# Redesigning a nanobody against a bacterial mRNA interferase

The target is a bacterial mRNA interferase: MKEDWIYKRGDLYYANLNPYFGSEQGGTRPVLVLQNNVGNFFCPTLIVAPLTSKWIKKKEQPTHYALESVPELGLKSVVLLEQIKTIDKRRVLSYIGRVSREEMRAIDDALQVSLDIHIPEEMEAP

The starting nanobody, numbered sequentially along its chain: EVQLVESGGGVVQPGGSLRLSCVASRIIVSENYMAWYRQTPGNQRDWLATITNDGILSYADSVKGRFTVSRDNAKNTVYLQMNSLRPEDTALYYCRDMTYNYWGQGTLVTVSS

All structures and effects described here come from computational assessment of the interface, not from experiment.

## N101D

Q: The nanobody's N101, in CDR3, has no consistent contact with the target. Can I order N101D without worrying about losing binding?

A: No, binding is predicted to drop, so N101 stays. The variant has no reliable pose, and the contacts don't explain the loss.

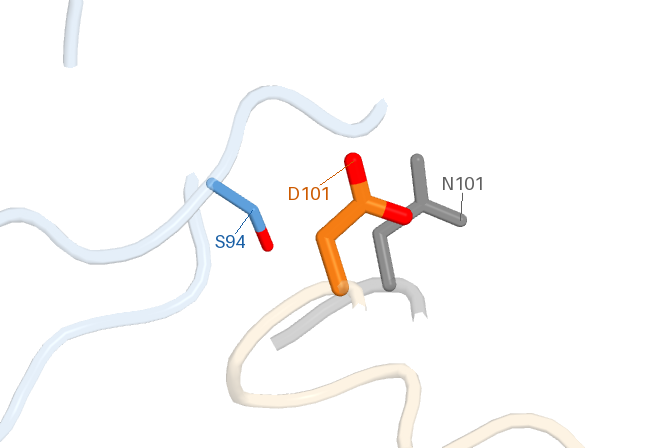
N101D near target S94, with the old side chain gray, the new one orange and the target blue. In every panel, a dashed line is a polar contact in that particular model; the discussion ignores those that don't recur across predictions.

## Y100W

Q: Y100 in CDR3 rests against target L93. Does Y100W sacrifice binding strength?

A: Yes, predicted strength falls, and Y100 is kept. Where the variant sits is uncertain, but tryptophan's larger ring system may fit poorly against that leucine.

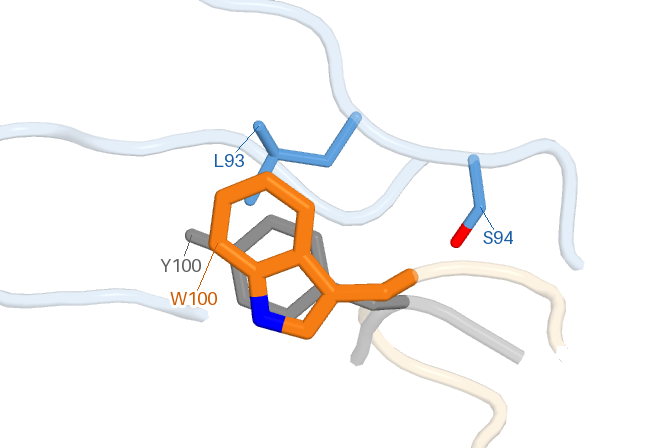
Y100W beside target L93 and S94.

## E31Y, M98L and T99F

Q: E31 in CDR1 grazes target T28. In CDR3, M98 lies against target Y14, while T99 contacts target T28 and makes a backbone hydrogen bond to target S94. What's the effect of E31Y, M98L and T99F?

A: Negative, by prediction, so all three are dropped. No clear pose emerges. Two added rings could crowd the interface, though no single substitution can be blamed.

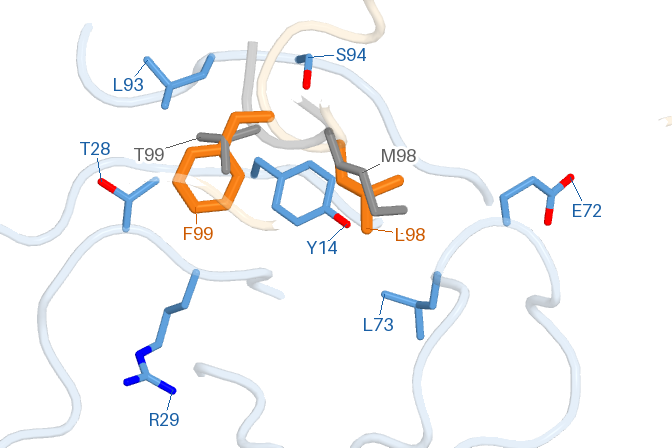
T99F and M98L with target residues including Y14, T28 and S94.

## I56L, S58N and Y100T

Q: In CDR2, I56 contacts target S53 and K54, and S58 meets target L75. Y100 rests on target L93. Is the I56L, S58N, Y100T variant stronger or weaker than the best design so far?

A: Weaker, as modelled, so the starting design stands. The pose is unresolved. Threonine may be too short to replace the tyrosine, but either CDR2 substitution could also contribute.

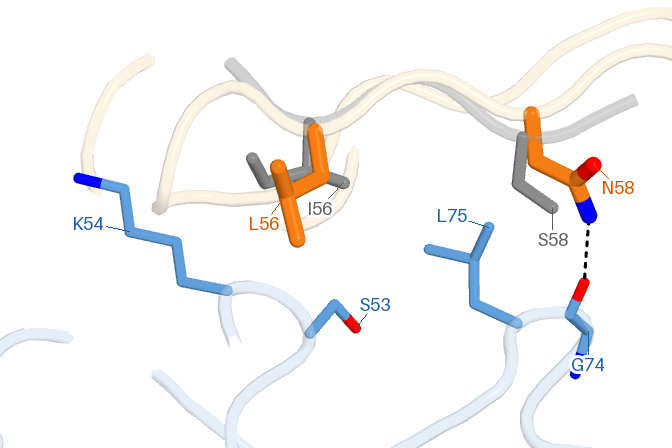
I56L and S58N near target S53, K54, G74 and L75.

## T50E, S58E and M98K

Q: T50 in CDR2 brushes target G74, S58 contacts target L75, and M98 lies against target Y14. Is binding better after T50E, S58E and M98K, or not?

A: Better, the prediction says, and all three carry forward. K98 still lies against target Y14, adds hydrogen bonds to the backbone of target E72 and L73, and bonds through its own backbone to target S94. E50 lightly touches target Y14, L73 and L75, and E58 stays on target L75. Elsewhere, Y33 gains a hydrogen bond to the backbone of target T28, while T99 loses contact with that residue.

Lysine plausibly suits this spot because its carbon chain can cover an aromatic ring, as methionine does, while its amine reaches backbone carbonyls. This design alone cannot apportion the credit.

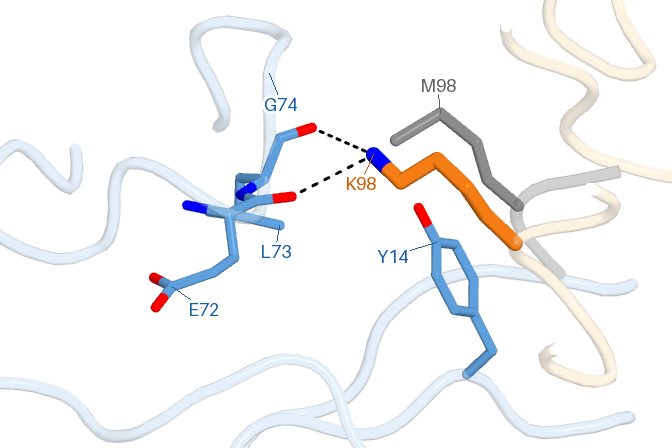
M98K among target Y14, E72, L73 and G74.

## Y33G

Q: Y33 in CDR1 sits against target Y14 and R29 and hydrogen-bonds to the backbone of target T28. Can I order Y33G without risking binding?

A: No, a large drop is expected, and Y33 stays. The variant cannot be placed with confidence. Glycine removes the whole side chain, probably leaving a gap and loosening the loop.

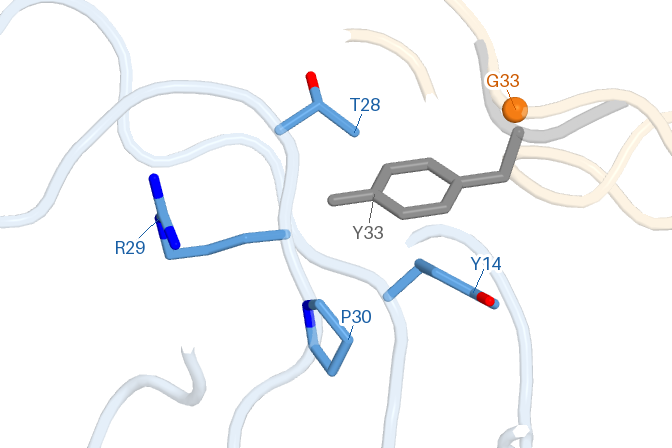
Y33G laid onto the earlier design's pose, near target Y14, T28, R29 and P30.

## E58V

Q: E58 in CDR2 leans on target L75. Does E58V sacrifice binding strength?

A: No, predicted strength is preserved, though without a gain E58 stays. Valine also contacts target L75, while the nanobody's D54 and I56 stop packing against target K54. The charge at position 58 appears dispensable here.

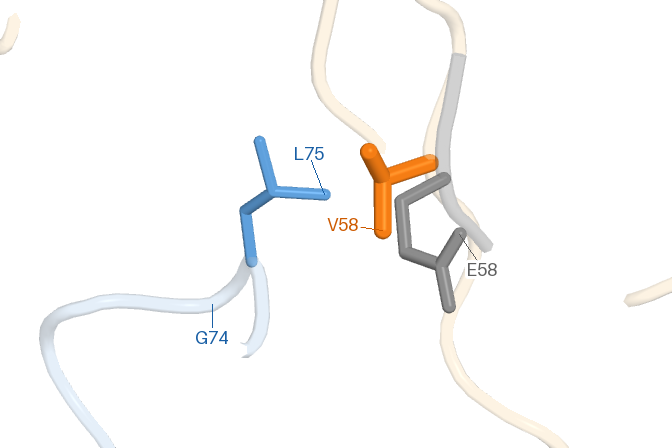
E58V beside target G74 and L75.

## E58Q

Q: E58Q replaces the same glutamate, on target L75, with its neutral amide. What's the effect?

A: Neutral, as computed, so E58 remains. Glutamine keeps that contact and adds a hydrogen bond to the backbone of target K76. The new bond may merely replace one with water.

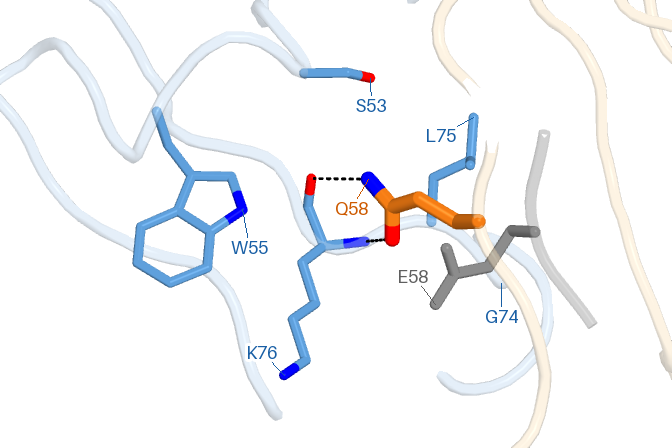
E58Q with target residues including G74, L75 and K76.

## L57Y

Q: L57 in CDR2 makes no lasting target contact. Is the L57Y variant stronger or weaker than the best design so far?

A: Stronger in the prediction, and Y57 carries forward. The tyrosine only grazes target L75, and Y33 loses its hydrogen bond to target T28. These contacts don't explain the gain, which might come from a shift in the loop.

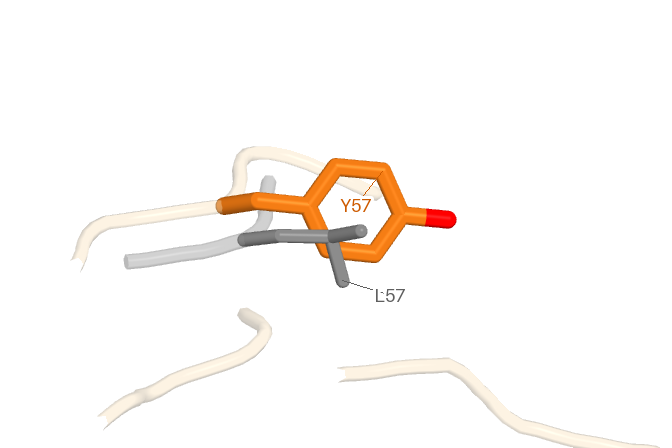
L57Y, with no target residue close enough to draw.

## K98I

Q: K98 lies against target Y14 and hydrogen-bonds to it, to the backbone of target E72 and L73, and through its own backbone to target S94. Is binding better after K98I, or not?

A: It's predicted to be far worse, so K98 stays. No dependable pose is found. Isoleucine is shorter, branched and lacks the amine, suggesting that lysine's reach and hydrogen bonds matter.

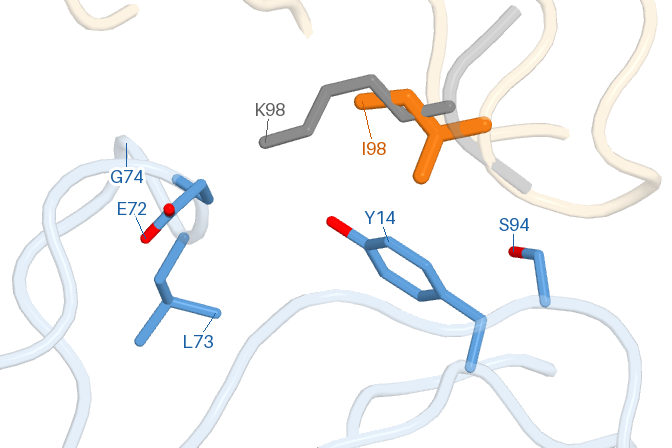
K98I near target Y14, E72, L73, G74 and S94.

## E31K, Y33F and T99A

Q: E31 brushes target T28, Y33 covers target Y14, R29 and P30, and T99 has a backbone hydrogen bond to target S94. Can I order E31K, Y33F and T99A without losing binding?

A: No, modelled binding drops sharply, and none is kept. The nanobody adopts a different pose. K31 contacts target E72, L73 and G74, and hydrogen-bonds to the backbone of target P71 and through its own backbone to target Y14. F33 meets target Y14, T28 and L93, and A99 touches target Y14. These new contacts apparently fail to make up for the original arrangement.

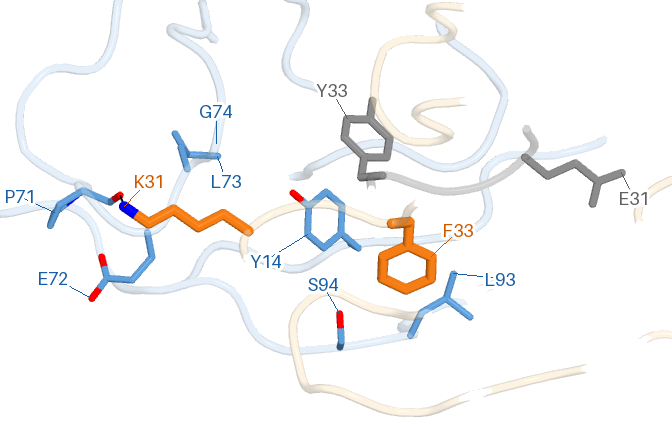
Y33F and E31K with target residues including Y14, P71, E72 and L93.

## T52L, Y57F and Y100N

Q: T52 in CDR2 sits against target L75, which Y57 grazes, and Y100 rests on target L93. Do T52L, Y57F and Y100N sacrifice binding strength?

A: Yes, a great deal by prediction, so they are discarded. The pose is uncertain. Losing the ring beside target L93 is one possible cause, but the three effects can't be separated.

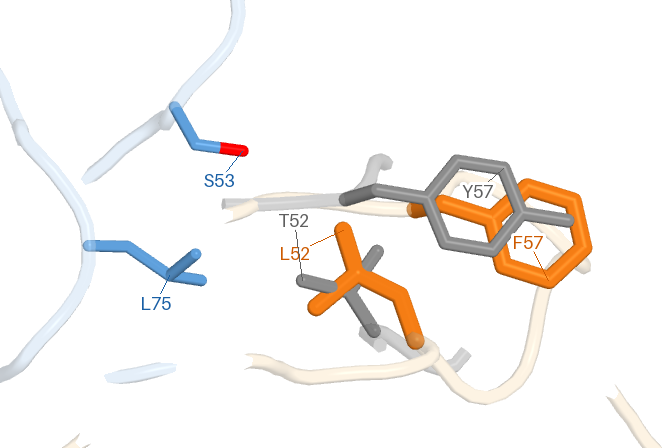
T52L and Y57F near target S53 and L75.

## T52N

Q: T52N puts an amide in place of the threonine touching target L75. What's the effect?

A: Positive, and the predicted gain is large, so N52 carries forward. Asparagine still contacts target L75, while E58 no longer packs there. No new bond to the target accounts for the gain. Asparagine often stabilizes turns and may help shape CDR2.

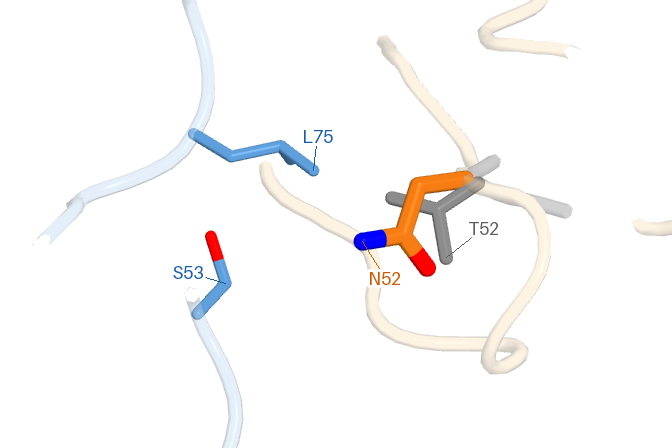
T52N beside target S53 and L75.

## N53E

Q: N53 in CDR2 hydrogen-bonds to the backbone of target T28. Is the N53E variant stronger or weaker than the best design so far?

A: Weaker, as computed, and N53 stays. Glutamate loses the bond and only skims target G27 and T28. A likely reason is that asparagine can donate a hydrogen bond to a backbone carbonyl, whereas a carboxylate cannot.

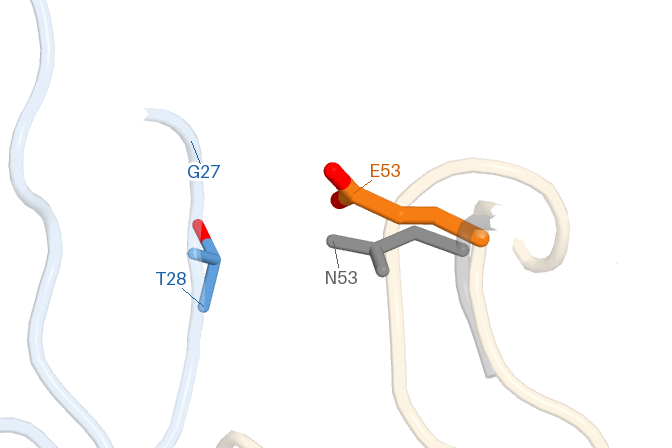
N53E beside target G27 and T28.

## N52Y, K98Y and Y100V

Q: N52 contacts target L75, K98 engages target Y14, E72, L73 and S94, and Y100 meets target L93. Is binding better after N52Y, K98Y and Y100V, or not?

A: It's expected to be much worse, and none is retained. No convincing pose appears. Losing the lysine probably contributes, given K98I, but the other substitutions may hurt too.

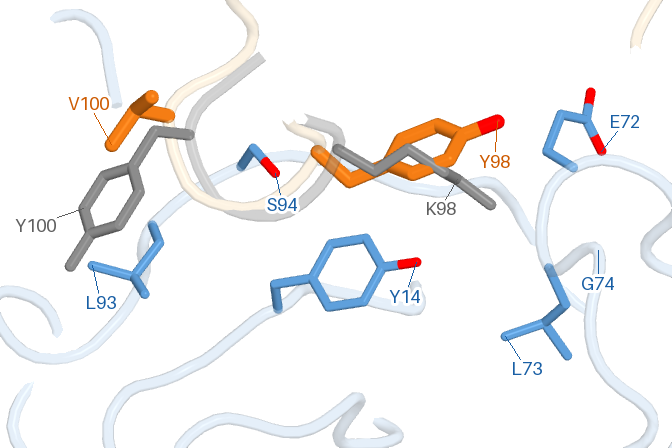
K98Y and Y100V laid onto the earlier design's pose, near target Y14, E72, L73 and L93.

## E58T

Q: E58 now only brushes target G74, L75 and K76. Can I order E58T without worrying about binding?

A: No, predicted binding falls steeply, so E58 stays. Threonine sits against target L75, which doesn't explain the loss. Similarly shaped valine is tolerated before L57Y and T52N, so the altered loop or threonine's hydroxyl may be responsible.

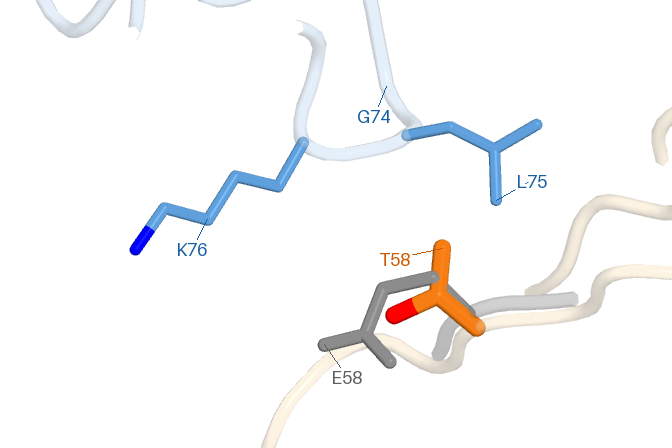
E58T near target G74, L75 and K76.

## E50D, N53Y and D54T

Q: In CDR2, E50 contacts target L75, N53 bonds to the backbone of target T28, and D54 forms a salt bridge with target K54. Do E50D, N53Y and D54T sacrifice binding strength?

A: Yes, the computed loss is large, and all are dropped. The variant has no trustworthy pose. Shortening E50, removing the N53 amide and neutralizing D54 could each play a part.

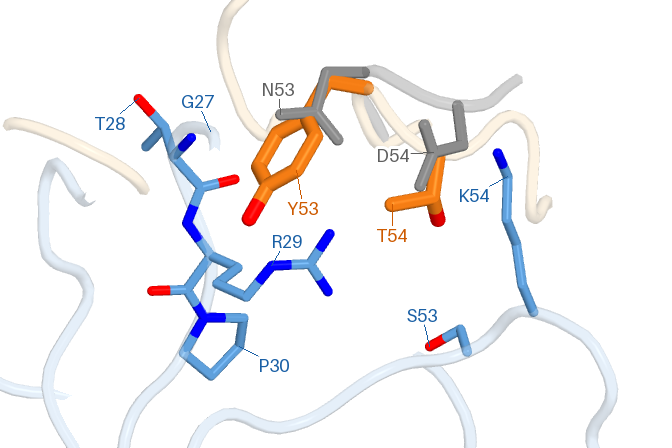
N53Y and D54T laid onto the earlier design's pose, near target T28, R29 and K54.

## K98E

Q: K98E reverses the charge of the lysine that lies on target Y14 and bonds to target E72, L73 and S94. What's the effect?

A: Negative, strongly so in the prediction, and K98 stays. Glutamate keeps the contact with target Y14 and the backbone bond to target S94, but loses the bonds to target E72 and L73. That points to the amine as the valuable part. Repulsion from target E72 may add to the cost.

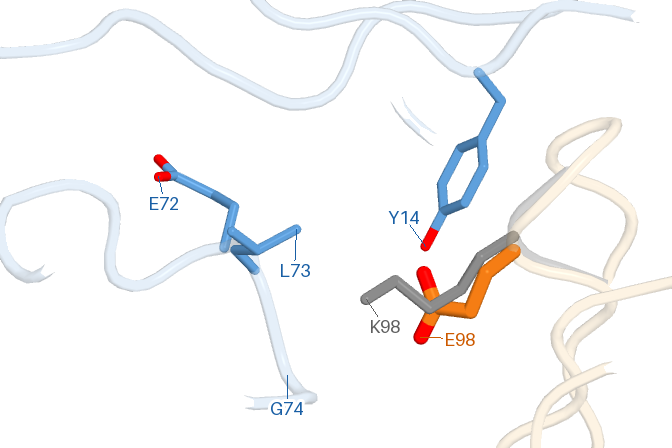
K98E among target Y14, E72, L73 and G74.

## T50E, T52N, L57Y, S58E and M98K together

The best design overall carries these five substitutions. It is predicted to bind far better than the starting nanobody, and its interface is modelled with confidence.

Its sequence: EVQLVESGGGVVQPGGSLRLSCVASRIIVSENYMAWYRQTPGNQRDWLAEINNDGIYEYADSVKGRFTVSRDNAKNTVYLQMNSLRPEDTALYYCRDKTYNYWGQGTLVTVSS

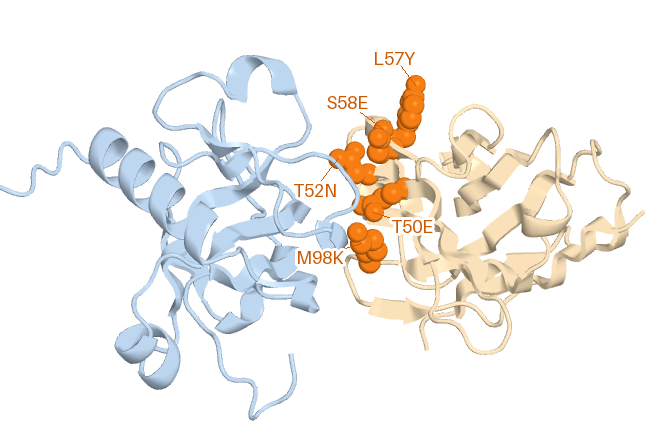
The final complex, with the target pale blue, the nanobody pale orange and side chains that differ from the start as orange spheres.

## What this target wants from a binder

In CDR3, the predictions favor lysine at 98, long enough to lie along target Y14 and donate hydrogen bonds to the backbone of target E72 and L73. Beside it, T99 meets target T28 and S94, and Y100 rests on target L93. In CDR1, they favor keeping tyrosine at 33 to cover target Y14, R29, P30 and L75.

In CDR2, they favor asparagine at 52 against target L75, asparagine at 53 for the backbone of target T28, and tyrosine at 57 despite its slight contact. E50 also meets target L75, acidic D54 pairs with target K54, and I56 lies against target S53 and K54. Framework W47 covers target G74. These last four are never varied alone, so their individual importance is less certain.

The predictions argue against glycine at 33, glutamate at 53, isoleucine or glutamate at 98, tryptophan at 100 and aspartate at 101. Position 58 accepts valine or glutamine in an earlier design but not threonine in the final one, so even a lightly contacting position is worth rechecking once its neighbors change.